# A minibinder interface on cytidine deaminase

The starting design is a 66-residue minibinder set against cytidine deaminase from Endopterygota.

Target sequence: MNPLLSHHFHLEKVPLESLDSVSQQSLQQAVKTRENAYNAYSKFKVGASVVTEDDLIFTGCNVENCTYTAICAERTAYVKAISEGHRKFKSVAVVAFQENNLTAPCGTCRQFMAEFGDVIVYIAKPTLEEVFVCRLNDLLPLRFHLD

Starting binder sequence: GSPNSLDLDVFNDSFDEAFEKVYQFYERNGMTVQEFFDLADMLQSFGIISEEEAEGLKIRLIERLQ

Predicted starting complex, target first:
Amino acid sequence: MNPLLSHHFHLEKVPLESLDSVSQQSLQQAVKTRENAYNAYSKFKVGASVVTEDDLIFTGCNVENCTYTAICAERTAYVKAISEGHRKFKSVAVVAFQENNLTAPCGTCRQFMAEFGDVIVYIAKPTLEEVFVCRLNDLLPLRFHLD
Amino acid sequence: GSPNSLDLDVFNDSFDEAFEKVYQFYERNGMTVQEFFDLADMLQSFGIISEEEAEGLKIRLIERLQ
């Protein structure tokens, strides 16, 4: 990759049924785990799942405390998989309802995930009627990539 | 582009160019106004656009639809 290339962001919108079986399952599990979110201080529930190269799925939900220290759903899913010895991932699914108005970008969580390679990112509402698809590398501002 | 895709060039697109790309994505996919707003918020949350740009997209859509 030439470091002077323009950064682009590519997004697709696809129906759930167009995705392969493990990706559909990962989205469904992210919906389920989202219900476990501990977010008494914000109203924003997030569920996530990560798929390993071996097609195993690890889930996570966001967790807050009263000091406003939050652990994002994506990082929780990754840490669970890493704690079981996994290092290679194919995709991450993120399920939330209504993008909250809080301006807490997950730049730290995206940079954390990027340590373990590029992945396909699935973004959806809990109904899973439509799925947005992009790549993790497109979500990393060039300001974080141009070390 | 295809009705299933949105392609933003973060460094080279002007705001007006980005709006037209997001608007075409919205129109081609038959999205509601609320879905457009959700997309703007998602782009902001990922750091693709600023808070000011996300609000600008929403305002520009309303102006376009009037």
């Amino acid at each position: 990759m030439n470091p002077l290339l323009s950064h682009h962001f590519h997004l697709e919108k696809v129906p759930l049924e167009s995705l392969d079986s493990v990706s559909q399952q990962s989205l469904q599990q992210a919906v389920k785990t989202r219900e476990n979110a501990y977010n008494a201080y914000s109203k924003f529930k997030v569920g996530a799942s990560v798929v390993t190269e071996d097609d195993l799925i690890f889930t996570g939900c966001n967790v807050e405390n009263c000091t406003y220290t939050a652990i994002c759903a994506e990082r929780t899913a990754y840490v669970k998989a890493i704690s079981e010895g996994h290092r290679k991932f194919k995709s991450v699914a993120v399920v939330a309802f209504q993008e909250n108005n809080l301006t807490a970008p997950c730049g730290t969580c995206r940079q954390f995930m990027a340590e373990f390679g590029d992945v396909i990112v699935y973004i959806a509402k809990p109904t899973l009627e439509e799925v947005f698809v992009c790549r993790l590398n497109d979500l990393l501002p060039l300001r974080f990539h141009l070390d | 582009g295809s009705p299933n895709s949105l392609d933003l060039d973060v460094f080279n697109d002007s705001f007006d160019e980005a709006f037209e790309k997001v608007y075409q994505f919205y129109e081609r996919n038959g999205m509601t106004v609320q879905e457009f707003f959700d997309l703007a918020d998602m782009l902001q949350s990922f750091g693709i656009i600023s808070e000011e740009e996300a609000e600008g997209l929403k305002i520009r859509l309303i102006e376009r639809l009037q």

The binder's strand 1 and adjoining loops pair backbone to backbone with target His7, Phe9, Leu11 and Lys13. Helix 1 leans on target Lys13 and Phe132. Helix 2 covers a hydrophobic patch formed by target Phe9, Leu11, Ile123 and Leu139, and its Asp38 makes a salt bridge with target Lys125.

All structures and outcomes are computed, and none is confirmed by experiment. Each variant edits the reference, meaning the best binder so far.

## Helix 2 and the paired strand

The edit p.Met42Tyr replaces a helix 2 side chain resting on target Leu11 and Ile123. The model expects binding to fall. It cannot place the variant reliably; a rigid ring may fit here less readily than flexible methionine.

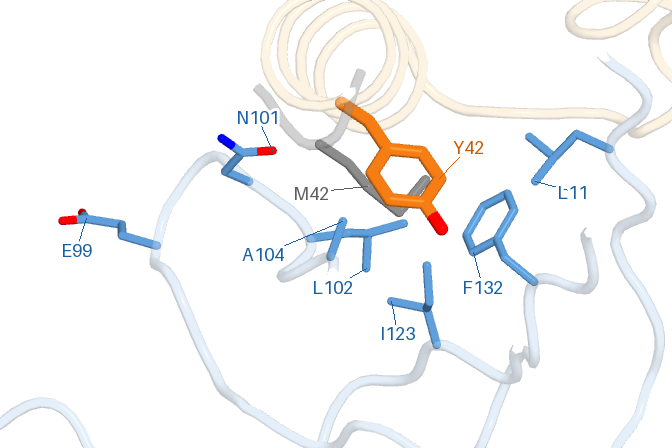
The edit p.Met42Tyr, with the old side chain gray, the new one orange and target residues, including Leu11 and Ile123, blue. Each close-up shows one of several predicted models, with close polar atoms joined by dashes; the text follows the consensus of the predictions, so the two can differ.

In the same helix, p.Leu39Val, p.Met42His and p.Phe46Leu come together. Binder Leu39 grazes target Leu11, Met42 meets target Leu11 and Ile123, and Phe46 lies against target Arg110, Ile123 and Leu139. Predicted binding is far worse than that of the reference. No dependable arrangement emerges, possibly because hydrophobic coverage shrinks, and no single edit can be blamed.

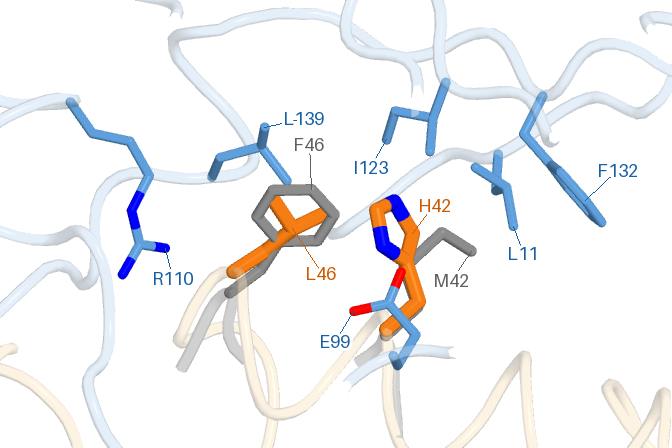
The edits p.Phe46Leu and p.Met42His, overlaid on the reference pose near target Leu11, Ile123 and Leu139.

The edits p.Asn4Asp and p.Leu6Val alter residues whose backbones pair with target Lys13 and Leu11, while p.Asn12Gln alters one skimming target Ser6. Model output indicates greatly impaired binding. The binder's placement is uncertain, so disturbed strand pairing is only a possible cause.

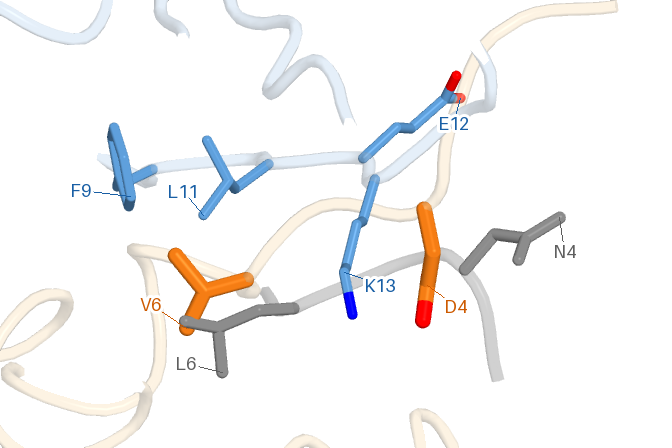
The edits p.Leu6Val and p.Asn4Asp, overlaid on the reference pose beside target Leu11 and Lys13.

Alone, p.Phe46Tyr adds a hydroxyl to the ring contacting target Arg110, Ile123 and Leu139. The model expects binding to fall sharply. It finds no convincing complex, perhaps because burying a hydroxyl among nonpolar groups is costly.

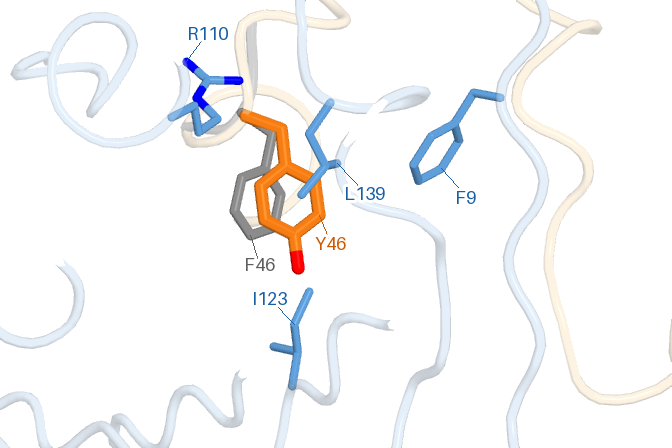
The edit p.Phe46Tyr, overlaid on the reference pose among target Phe9, Arg110, Ile123 and Leu139.

Another variant combines p.Asp7Glu, p.Phe25Tyr and p.Ile48Glu. Binder Asp7 hydrogen-bonds to target His10, Phe25 touches target Lys13 and Phe132, and Ile48 rests on target Phe9. Computed binding is much worse than the reference's. The binding geometry is unresolved, though a charge beside target Phe9 is one plausible liability.

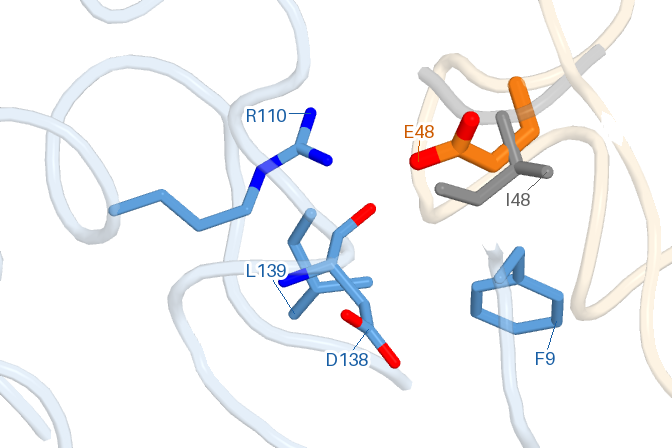
The edit p.Ile48Glu with target Phe9, Arg110, Asp138 and Leu139.

## Polar edges and the central patch

The edit p.Asp41Asn neutralizes a helix 2 residue that has no consistent target partner. The model reports improved binding, and this variant becomes the reference. Binder Asn41 now touches target Leu102, and binder Gln34 hydrogen-bonds to the backbone of target Glu99. A neutral amide probably suits this loop better than a carboxylate, which is harder to strip of water.

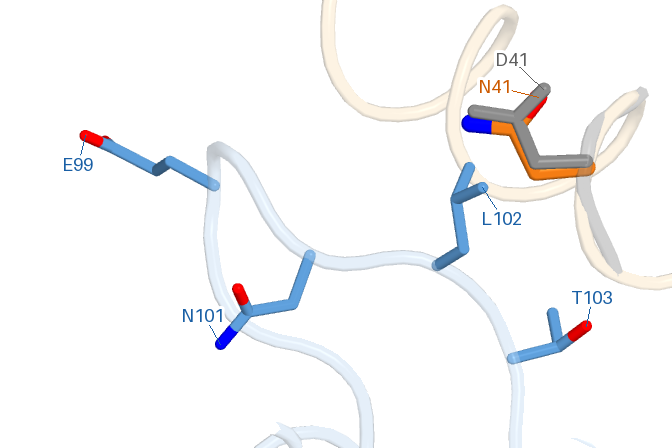
The edit p.Asp41Asn beside target Glu99, Asn101 and Leu102.

In strand 1, p.Asp9Ser shortens a side chain lying against target His8. The model expects a steep fall in binding. With no trustworthy placement, the cause is unclear, but aspartate's shape and charge may both matter.

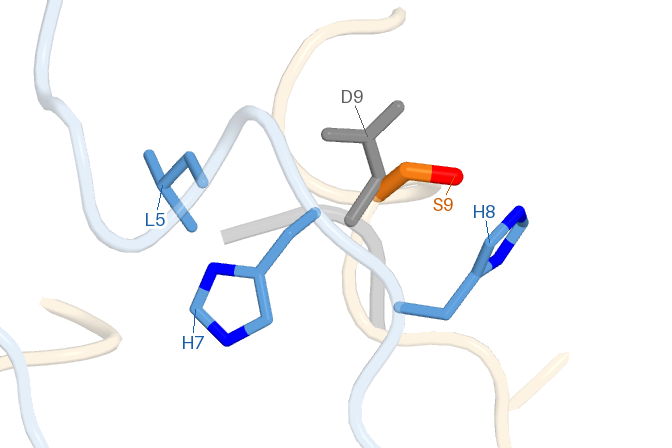
The edit p.Asp9Ser near target Leu5, His7 and His8.

The edit p.Phe46Met replaces the ring now resting on target Pro105, Ile123 and Leu139. Predicted binding is better than that of the reference, and the edit is kept. Binder Met46 contacts target Phe9, Ala104 and Leu139, and its backbone still bonds to target Arg110. Binder Gln34 shifts its hydrogen bond to target Asn100, and binder Asp38 gains one to the backbone of target Asn101. A flexible nonpolar chain may let the helix settle more comfortably.

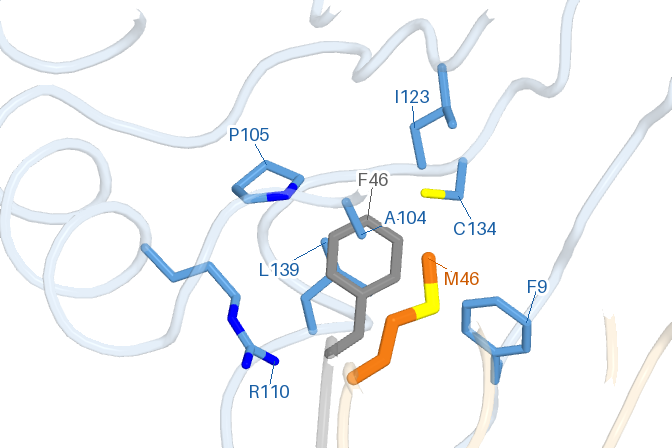
The edit p.Phe46Met among target Phe9, Ala104, Arg110 and Leu139.

The edits p.Gln34Glu and p.Ile49Val change, respectively, a hydrogen-bond partner of target Asn100 and a loop residue without lasting target contact. Model output shows improved binding, so both carry forward. Neither new side chain steadily engages the target, and the contacts do not explain the gain.

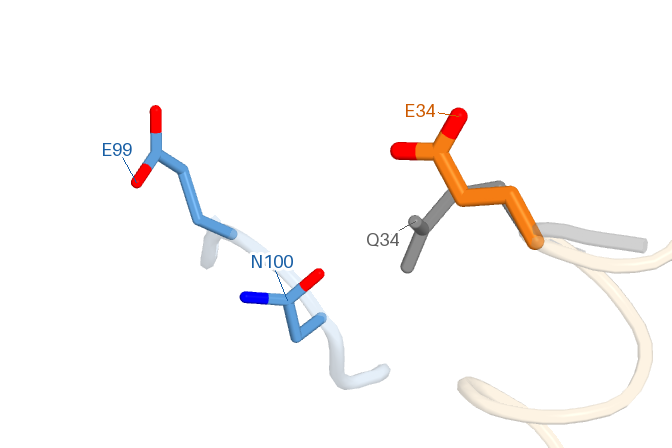
The edit p.Gln34Glu near target Glu99 and Asn100.

## Strand 1 and the contacting helices

The edits p.Asp9Leu, p.Asn12Gly and p.Asn41Asp are made together. Binder Asp9 touches target His8, Asn12 brushes target Met1, and Asn41 now contacts target Asn101 and bonds to the backbone of target Asn100. The model expects binding to fall. Binder Leu9 spreads over target Ser6, His7 and His8, but Asp41 loses the hydrogen bond, which may account for part of the decline.

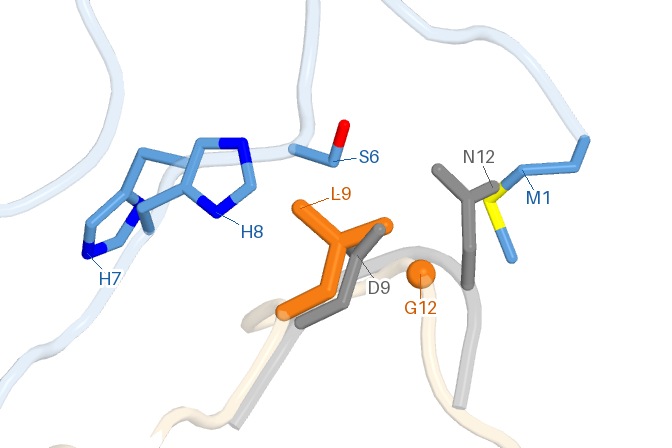
The edits p.Asp9Leu and p.Asn12Gly with target Met1, Ser6, His7 and His8.

The pair p.Asp9Asn and p.Asn29Ser alters residues touching target His8 and Lys13, respectively. Modelled binding is far worse than the reference's. Each new residue hydrogen-bonds to the same partner, while binder Asp7 leaves target His10 for His8. That rearrangement may outweigh the added bonds.

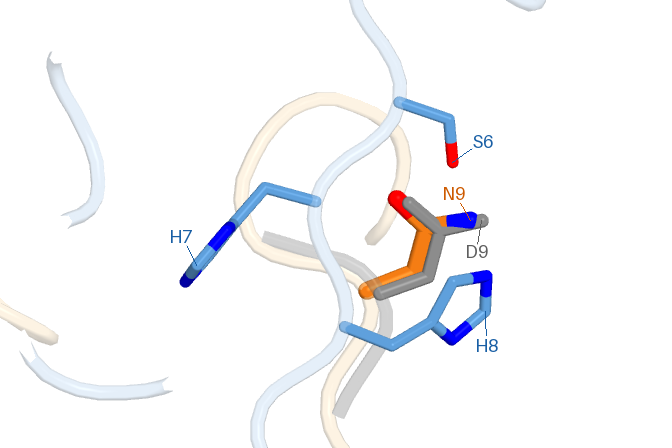
The edit p.Asp9Asn beside target Ser6, His7 and His8.

The edits p.Ser2Lys and p.Asn12Asp change residues in glancing contact with target Glu12 and Met1, while p.Asn41Arg replaces the partner of target Asn100. The model reports severely impaired binding. Binder Arg41 keeps the hydrogen bond, but Lys2 and Asp12 find no steady partners, and binder Asp9 loses contact with target His8. These shifts do not identify a responsible edit.

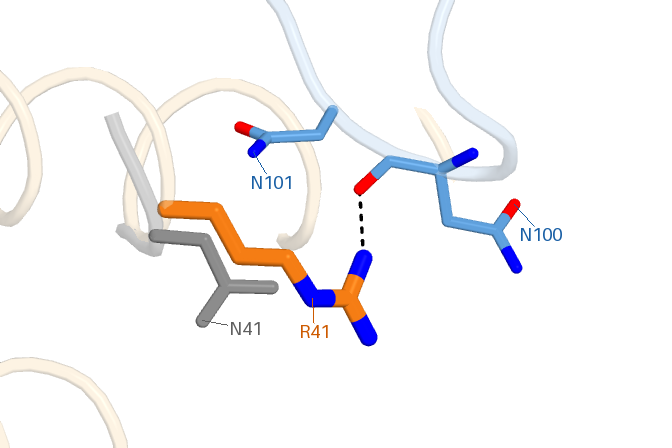
The edit p.Asn41Arg beside target Asn100 and Asn101.

Another variant joins p.Asp9Glu, p.Leu39Phe and p.Met42Phe. Binder Asp9 meets target His8, Leu39 just reaches target Leu11, and Met42 lies on target Leu102, Ala104 and Ile123. The model expects binding to drop greatly. Binder Glu9 hydrogen-bonds to target His8, and both rings reach target Leu11 and Phe132. Binder Leu6 and Phe25 lose their packing against target Leu11, suggesting that the added bulk displaces existing contacts.

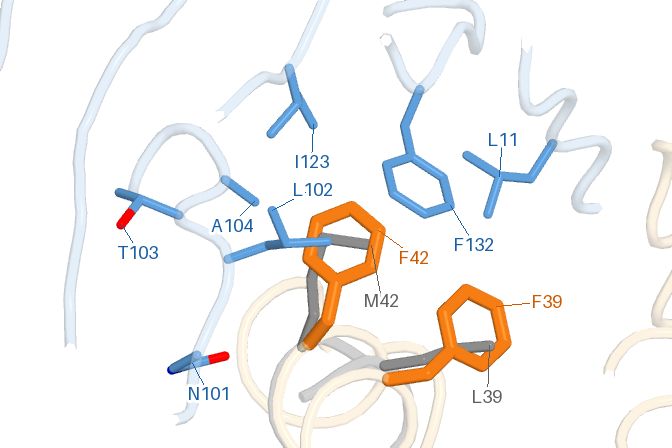
The edits p.Met42Phe and p.Leu39Phe among target Leu11, Leu102, Ile123 and Phe132.

## The scaffold and the interface rim

The edits p.Ala18Lys, p.Ser50Thr and p.Ile59Val fall in helix 1, a loop and helix 3, at sites lacking stable target contact. Predicted binding is better than that of the reference, and all three are kept. The new residues also stay clear of the target. An effect on the binder's own fold is possible, but the contacts offer no explanation.

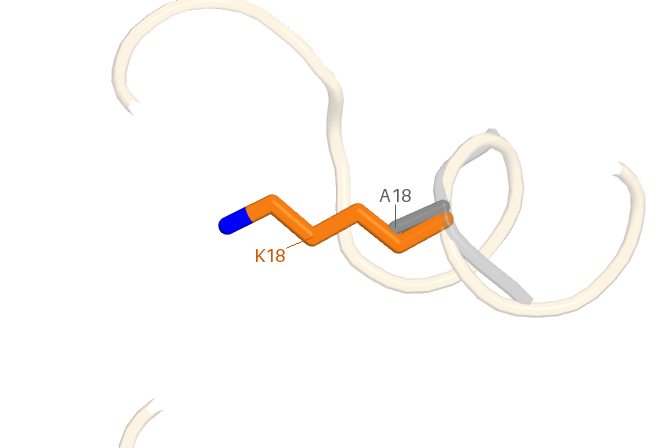
The edit p.Ala18Lys, with no target residue close enough to draw.

The pair p.Asn41Ser and p.Ile48Trp changes the partners of target Asn100 and Phe9, respectively. Model output points to strongly impaired binding. Binder Ser41 retains the hydrogen bond, and Trp48 extends to target Leu139 and Pro141. However, binder Asp7 and Ser45 lose their bonds to target His10 and Arg110, and binder Glu35 approaches the like-charged target Glu130. The large indole may push the binder out of position.

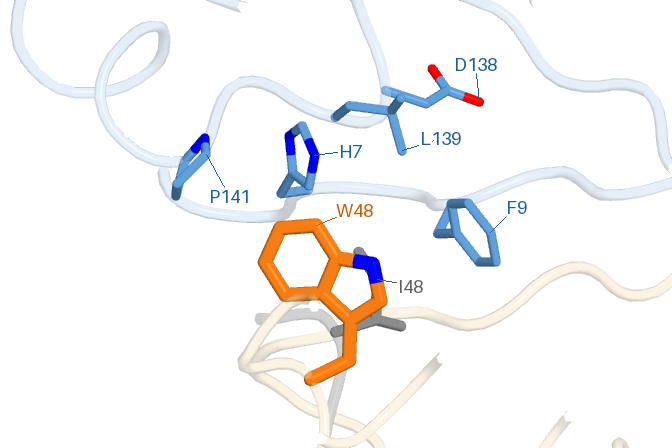
The edit p.Ile48Trp near target Phe9, Leu139 and Pro141.

By itself, p.Asn41Asp restores the starting residue where asparagine bonds to the backbone of target Asn100. The model expects binding to fall. Binder Asp41 only grazes target Asn101, and binder Asp38 loses its bond to that residue's backbone. Aspartate's side chain cannot donate a hydrogen bond as the amide does, a likely reason for the difference.

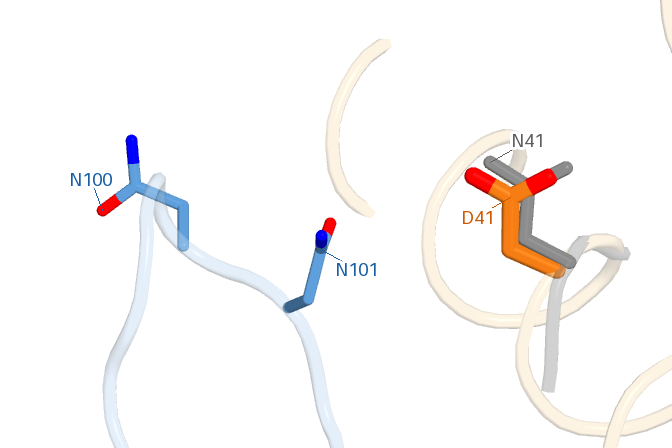
The edit p.Asn41Asp beside target Asn100 and Asn101.

The edits p.Leu6Ala and p.Phe11Tyr change a strand residue resting on target Leu11 and a loop residue against target Leu5 and His7. Computed binding is far worse than the reference's. Binder Ala6 keeps its backbone pairing but loses the side-chain packing, while Tyr11 gains a bond to the backbone of target Pro141. The lost packing is a plausible cause, although neither edit is isolated.

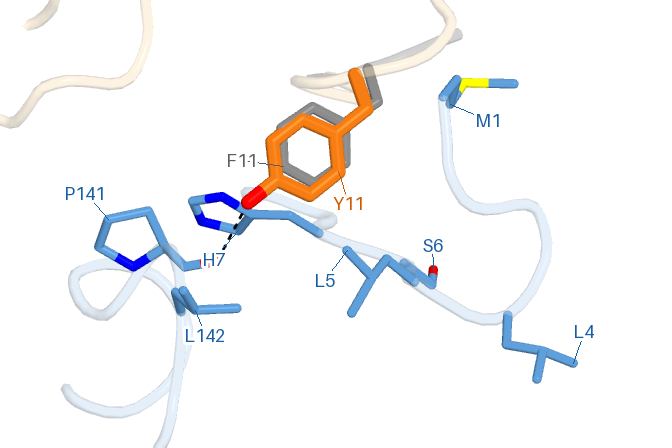
The edit p.Phe11Tyr among target Leu5, Ser6, His7 and Pro141.

## The whole interface

The best design carries p.Ala18Lys, p.Gln34Glu, p.Asp41Asn, p.Phe46Met, p.Ile49Val, p.Ser50Thr and p.Ile59Val. Its interface is confidently modelled, and its predicted binding is far better than the starting design's.

Final binder sequence: GSPNSLDLDVFNDSFDEKFEKVYQFYERNGMTVEEFFDLANMLQSMGIVTEEEAEGLKVRLIERLQ

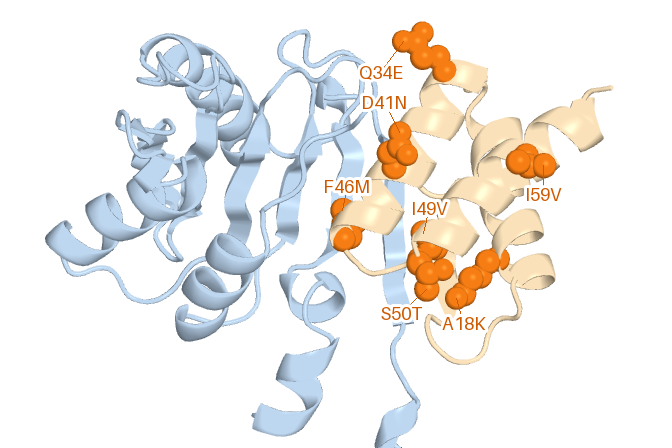
The final complex, with the target pale blue, the binder pale orange and side chains that differ from the start as orange spheres.

The predictions favor a binder whose Leu6, Leu8 and Val10 pair with the backbone of target Leu11, Phe9 and His7. Aspartates at binder positions 7 and 9 face target His10 and His8. Every variant replacing Asp9 fares worse, though only serine is tested alone.

Over the hydrophobic patch, they favor flexible methionines at binder positions 42 and 46, supported by Phe25, Leu43 and Ile48. Beside target Asn100 and Asn101, they favor a neutral amide at binder position 41, with binder Asp38 bridging that loop and target Lys125.

Single edits argue against tyrosine at binder position 42 or 46 and aspartate at 41. Combined edits suggest, less firmly, avoiding a shortened side chain at position 6, added rings at 39 and 42, and charge or great bulk at 48, even where these bring new contacts.